Scientist: The target is a YqeY-like protein, with this sequence: MLIKQIKSDQEDARRAKAALTATLLTTLIGEAMMVAKNDQREAPTDDEVKEVIGRFVKGIRDTRAALEKAGTPADDPRLVTLEEERLVLVRYLPQQLTEAELTSIVTGILEADAKADMKSVMSALKGKYAGQYDGKLASTIVKKALGL

The starting design is a 93-residue minibinder: SEEIDNKIITKWEAFRILAPYLPGLAIKLAKKYGGDDNDAYDLLEEFVAYHSLSEALSGDKPGVITIKKLKEIMKEYQKLLIEFAKEYFKALQ

In silico complex, binder last:
């Protein structure tokens, strides 16, 4: 069970005095356990845990985007910390496609199908790469590639 | 001051302020009831299962929160955690 692995990693982080990881995982566990308790179950499913992780990653991504728009340099401690947090969390998800990899996949789909549209490209991504990309980023890349 | 209270920060920045604040309080509360740091993390884990941090940081505007609102959330969570710890550590006896 994914929640048990995360609890074990949180205990390891506490033992190692890795405060960033320990705090991040403690709050993740609490948010994930809330999903199960609201449904009167003892533990969240792996899919429920991954959904909670996705919400945390989205928060990190949105904050990074805001700091970058404000002109924050890449070596700013806030951006460094956000990346460290993201790396801790994505370990529990299927391997994520980079923006470059996702763009290459989308371009390949369009080259293989002259009649591809938003629906067909998004469906093809979901069919082969479900859970390996951010849906908003994929939608943005597909729209750009289609000239929309 | 009122100018600082109206300053806007991102919800993830607010989460990073709130996240270390709660473990610090939980450690103090666990010690008060004869527990250790592991008891504090267990207390916090259970507390967050009933009091979602992401929902508490939901504001009127997407993605941001005022420092005033964050201070209000911190005060409310302090009260809630103190009351929760009483019940939590009683239940362990």
């Amino acid at each position: 069970m994914l929640i048990k692995q995360i609890k074990s990693d949180q205990e390891d982080a506490r033992r190692a005095k890795a405060a960033l990881t320990a705090t991040l995982l403690t709050t993740l566990i609490g948010e994930a356990m809330m999903v199960a308790k609201n449904d009167q179950r003892e533990a969240p499913t792996d899919d429920e845990v991954k959904e909670v992780i996705g919400r945390f990653v989205k928060g990190i991504r949105d904050t990074r985007a805001a700091l970058e728009k404000a002109g924050t340099p890449a070596d700013d401690p806030r951006l460094v910390t956000l990346e460290e947090e993201r790396l801790v969390l994505v370990r529990y998800l299927p391997q994520q496609l980079t923006e470059a990899e996702l763009t290459s996949i989308v371009t390949g789909i369009l080259e293989a199908d002259a009649k591809a549209d938003m629906k067909s490209v998004m469906s093809a991504l979901k069919g082969k790469y479900a859970g390996q990309y951010d849906g908003k980023l994929a939608s943005t890349i597909v729209k750009k590639a289609l000239g929309l | 001051s009122e100018e600082i209270d109206n300053k806007i920060i991102t919800k993830w920045e607010a989460f990073r302020i709130l996240a270390p604040y709660l473990p610090g309080l939980a450690i103090k509360l666990a010690k008060k009831y004869g527990g250790d740091d592991n008891d504090a993390y267990d207390l916090l884990e259970e507390f967050v299962a009933y009091h979602s941090l992401s929902e508490a940081l939901s504001g009127d505007k997407p993605g941001v929160i005022t420092i005033k609102k964050l201070k209000e959330i911190m005060k409310e969570y302090q009260k809630l955690l103190i009351e929760f710890a009483k019940e939590y550590f009683k239940a362990l006896q």

How does it sit on the target?

Colleague: The prediction cannot place it with any certainty. All the structures and effects here come from computation, and none from experiment. Each mutation is made on the template, the best design so far, and compared with it.

Scientist: What does Asp37 to Glu do, in the binder's third helix?

Colleague: It ranks about level with the start, which remains the template. The side chain gains a carbon and keeps its negative charge. Neither version docks reliably, so there are no contacts to compare.

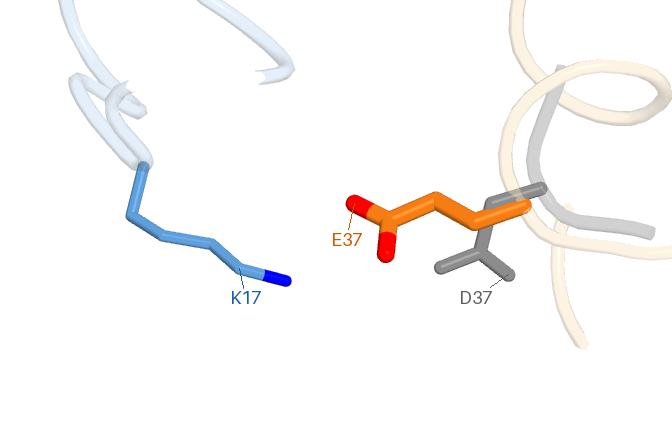
Asp37 to Glu near target Lys17, with the old side chain gray, the new one orange and target residues blue. The close-ups each come from a single predicted structure, whose polar contacts are dashed; the discussion ignores those that don't recur across predictions.

Scientist: And Lys79 to Glu, in the fifth helix?

Colleague: The prediction is essentially unchanged. Reversing this charge leaves the binder's placement unresolved.

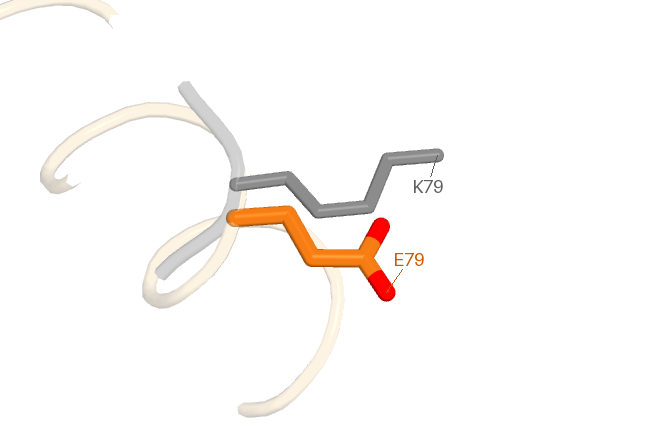
Lys79 to Glu, with no target residue close enough to draw.

Scientist: What about Tyr50 to Arg, in the third helix?

Colleague: That also ranks about the same. Trading an aromatic ring for a flexible, positive side chain still gives no dependable binding mode.

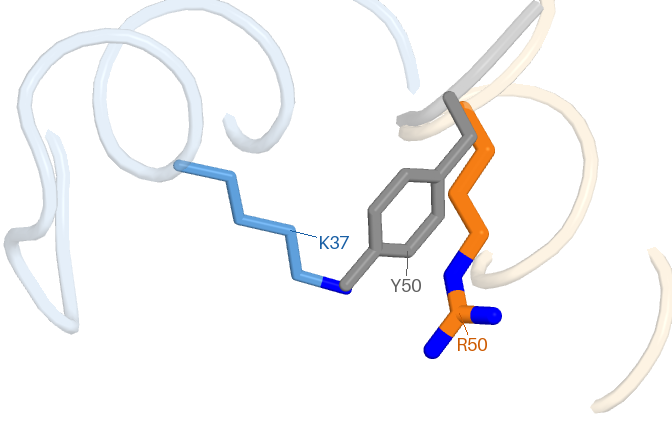
Tyr50 to Arg, shown with target Lys37.

Scientist: How does Trp12 to Tyr fare, in the second helix?

Colleague: It is predicted to improve binding and becomes the template. Where the tryptophan design had no clear placement, Tyr12 rests against target Gly59, Ile60, Leu82 and Glu85, and hydrogen-bonds to Glu85. The smaller ring probably fits this largely nonpolar patch better, while its hydroxyl reaches the carboxylate.

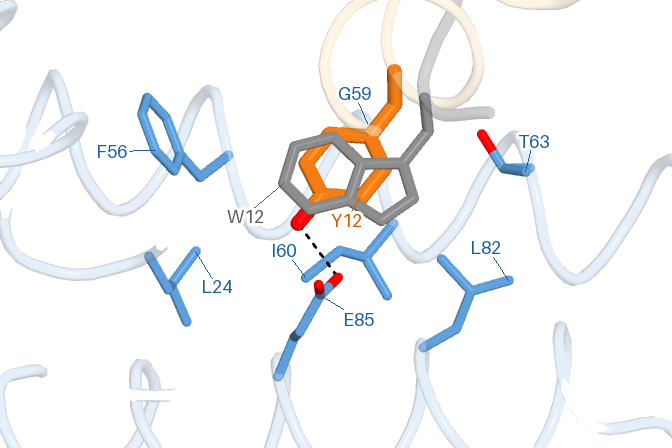
Trp12 to Tyr among target Leu24, Phe56, Gly59, Ile60, Thr63, Leu82 and Glu85.

Scientist: And Ala49 to Glu, in the third helix?

Colleague: It ranks lower, so alanine stays. Ala49 lies against target Lys37, and with glutamate the docking becomes uncertain again. An acid beside a lysine sounds attractive, but there may be room here only for a small side chain.

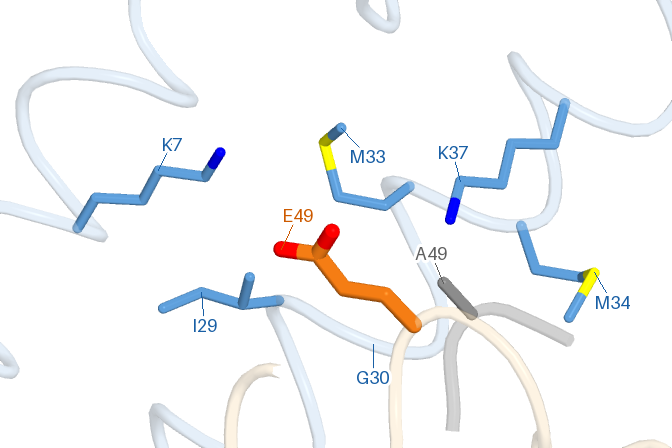
Ala49 to Glu with target Lys7, Ile29, Gly30, Met33, Met34 and Lys37.

Scientist: What happens with Pro20 to Arg, in the second helix?

Colleague: It comes out far ahead in the prediction and is carried forward. Pro20 only grazes target Thr23, and Arg20 has no consistent partner, so direct contacts don't explain the gain. Proline lacks the backbone NH used in helical hydrogen bonds, and replacing it may let the helix settle differently.

Elsewhere, binder Tyr12 gains contact with target Phe56, binder Glu13 forms a salt bridge with target Arg78, and binder Asn38 makes a backbone hydrogen bond with target Arg14. Packing is lost between binder Tyr12 and target Glu85, and between binder Phe15 and target Thr27.

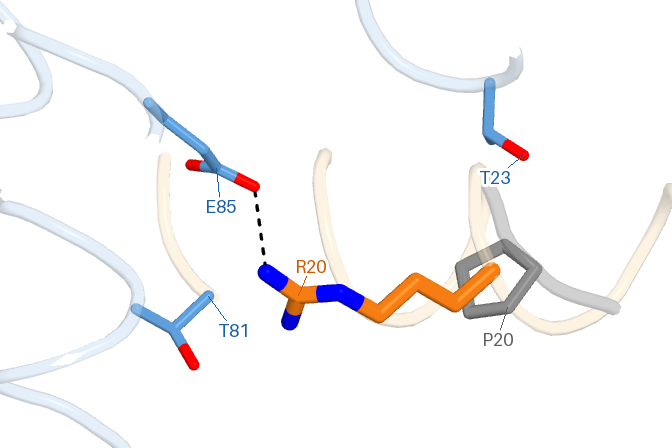
Pro20 to Arg with target Thr23, Thr81 and Glu85.

Scientist: And Pro62 to Asp, in a binder loop?

Colleague: It ranks alongside the template and isn't kept. Neither residue steadily engages the target. Binder Arg16 picks up contacts with target Thr81 and Leu82, perhaps offsetting the loss of salt bridges from binder Glu13 and Glu46 to target Arg78 and Lys37, respectively.

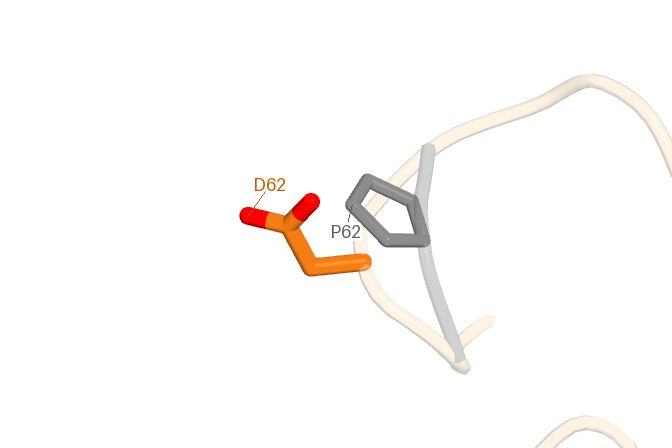
Pro62 to Asp, with no target residue near enough to show.

Scientist: What does Val48 to Tyr do, in the third helix?

Colleague: Predicted binding hardly moves, and valine stays. Val48 sits against target Gly30 and Glu31, whereas tyrosine covers Thr26, Thr27 and Gly30. Binder Phe15 regains target Thr27, but binder Leu44 and Asn38 lose packing against target Thr26 and Arg14, and binder Glu13 loses its salt bridge. It looks like an even trade.

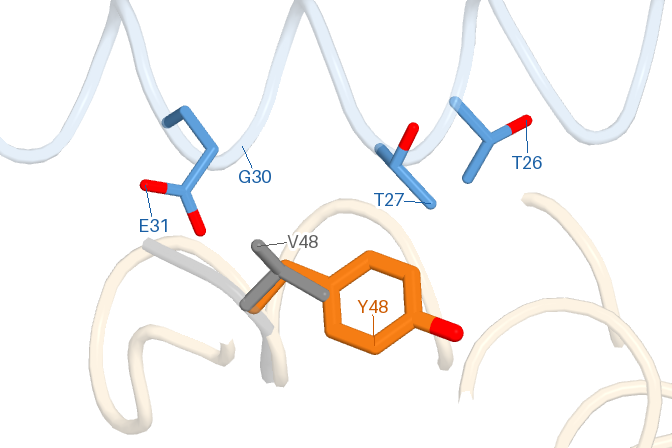
Val48 to Tyr with target Thr26, Thr27, Gly30 and Glu31.

Scientist: How about Ser52 to Lys, in the loop after that helix?

Colleague: It is predicted to weaken binding greatly and is dropped. Both residues touch target Met34, but only serine hydrogen-bonds to target Glu31, and lysine forms no salt bridge in its place. Binder Ala49 and Tyr50 also come away from target Lys37, and binder Glu13 loses its bridge, though binder Val48 gains target Thr27. Serine's short reach probably holds the loop close in a way that lysine cannot.

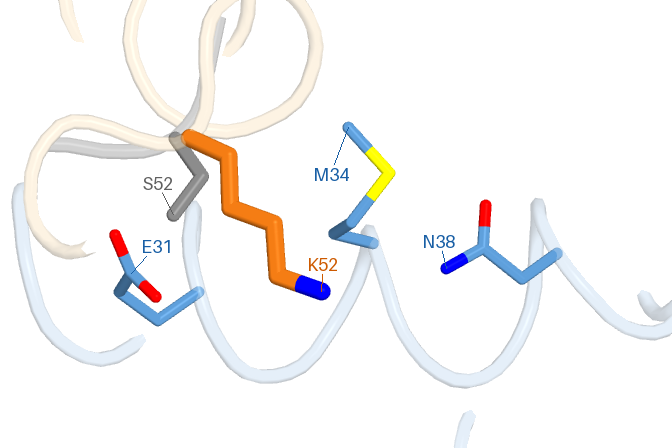
Ser52 to Lys with target Glu31, Met34 and Asn38.

Scientist: And Thr10 to Phe, in the binder's first strand?

Colleague: It comes out behind in the prediction, so threonine remains. Thr10 both touches and hydrogen-bonds to target Thr63. Phenylalanine, with no hydroxyl, meets target Ala66 instead, which apparently doesn't compensate.

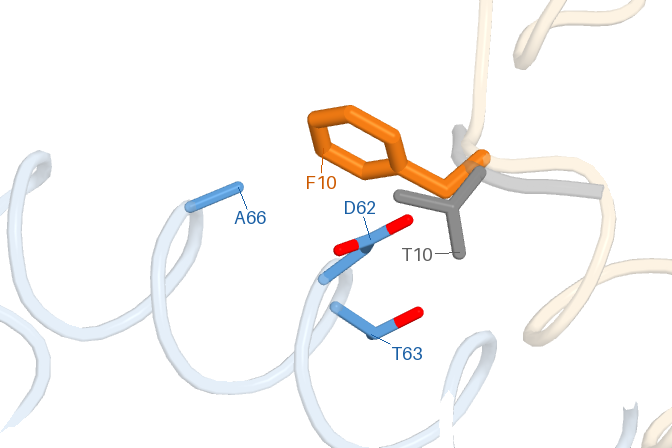
Thr10 to Phe with target Asp62, Thr63 and Ala66.

Scientist: What about Tyr41 to Arg, in the third helix?

Colleague: It ranks far lower and is discarded. Tyr41 lies against target Arg14 and Ala22. Arginine contacts target Gln10 and forms a salt bridge with Glu11, but also puts a positive charge against Arg14. Binder Asn38 loses its packing and backbone hydrogen bond there, and binder Glu13 loses its bridge, while binder Ala19 gains target Thr27. Repulsion and the missing ring plausibly outweigh the new contacts.

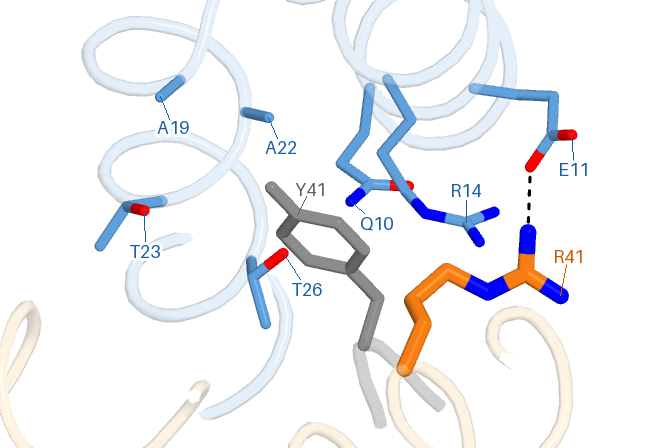
Tyr41 to Arg with target Gln10, Glu11, Arg14, Ala19, Ala22, Thr23 and Thr26.

Scientist: How does Ala19 to Val fare, in the binder's second helix?

Colleague: It roughly ties with the template and isn't adopted. Alanine just brushes target Thr23 and Thr27, and the bulkier valine makes fuller contact with both. Binder Arg16 gains target Leu82 while binder Glu13 loses its bridge. Extra packing does not guarantee a higher rank.

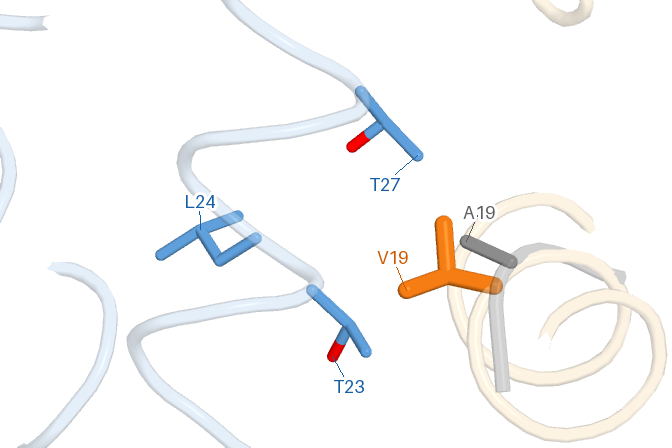
Ala19 to Val with target Thr23, Leu24 and Thr27.

Scientist: And Val48 to Leu, in the third helix?

Colleague: It is predicted to impair binding, so valine stays. Leucine gives up target Gly30 and Glu31 for Thr27 alone, and binder Glu13 loses its bridge. The larger tyrosine is tolerated and loses that bridge too, so neither bulk nor the bridge seems responsible. Valine and tyrosine both cover Gly30, which may be what counts.

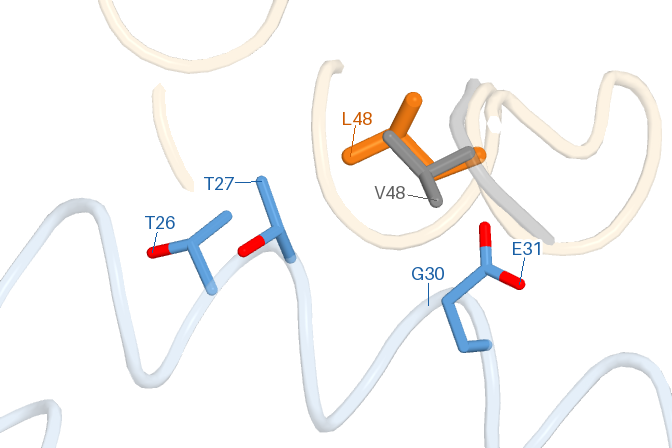
Val48 to Leu with target Thr26, Thr27, Gly30 and Glu31.

Scientist: What does Thr10 to Pro do, in the first strand?

Colleague: The ranking stays about the same, and the template is unchanged. Proline loses the hydrogen bond to target Thr63 but still rests against it, while binder Arg16 gains target Thr81 and Leu82. Set beside phenylalanine, this suggests that staying against Thr63 matters more than the hydrogen bond.

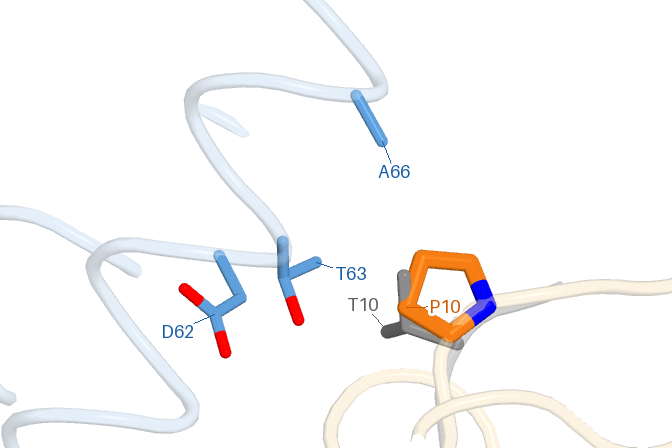
Thr10 to Pro with target Asp62, Thr63 and Ala66.

Scientist: And Pro23 to Leu, in the second helix?

Colleague: It is predicted to strengthen binding greatly and becomes the template. Proline only skims target Thr23, whereas leucine settles against it. Binder Tyr12 and Phe15 recover their packing against target Glu85 and Thr27, respectively, though binder Glu13 loses its bridge. Leucine's longer nonpolar side chain and its preference for helices may both contribute.

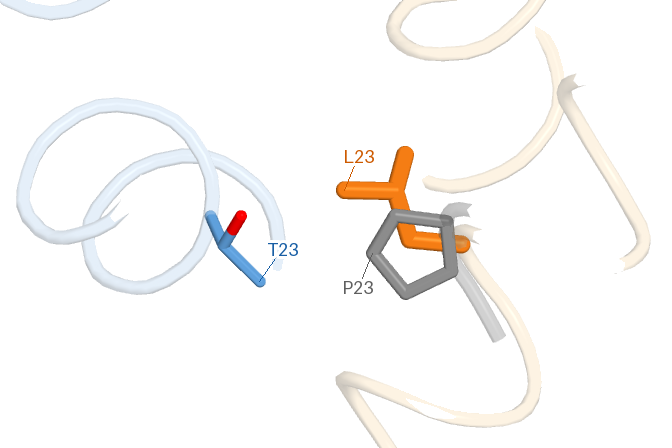
Pro23 to Leu beside target Thr23.

Scientist: Which design is best overall?

Colleague: The one combining Trp12 to Tyr, Pro20 to Arg and Pro23 to Leu. It ranks far above the start, and its interface is predicted with confidence. Its sequence is: SEEIDNKIITKYEAFRILARYLLGLAIKLAKKYGGDDNDAYDLLEEFVAYHSLSEALSGDKPGVITIKKLKEIMKEYQKLLIEFAKEYFKALQ

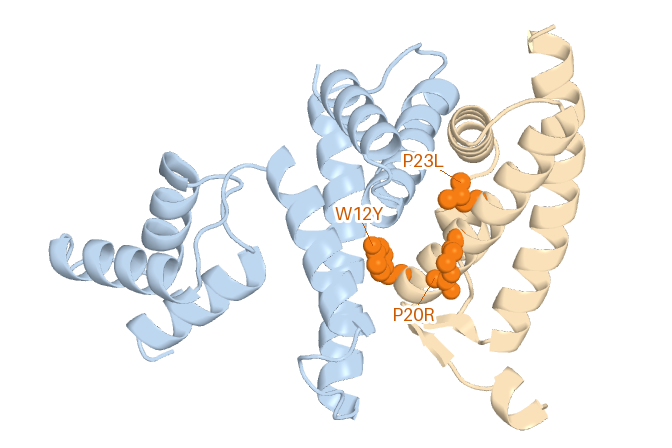
The final complex, with the target pale blue, the binder pale orange and the mutated side chains Tyr12, Arg20 and Leu23 as orange spheres.

Scientist: So what does this target want from a binder?

Colleague: The predictions favor an interface carried mainly by two binder helices. In the second helix, they favor tyrosine at 12, with its ring against target Phe56, Gly59, Ile60 and Leu82 and a hydrogen bond to Glu85. Binder Arg16 pairs with that same glutamate, and binder Phe15 covers target Thr27, Glu31 and Phe56. Helix-friendly residues are preferred to proline at 20 and 23, with nonpolar Leu23 reaching target Thr23.

In the third helix, they favor an uncharged ring at 41 beside target Arg14, which binder Asn38 also holds. Acids meet the target's positive charges: binder Asp42 pairs with Lys7 and Arg14, and binder Glu45 with Lys7. Position 48 seems to need a side chain covering target Gly30, and 49 a small one. Outside these helices, the predictions favor a short hydrogen-bond donor at 52 for target Glu31 and a compact residue at 10 against target Thr63.

They argue against phenylalanine at 10, arginine at 41, leucine at 48, glutamate at 49 and lysine at 52. An opposite charge nearby on the target is not, by itself, a reason to add a long charged side chain.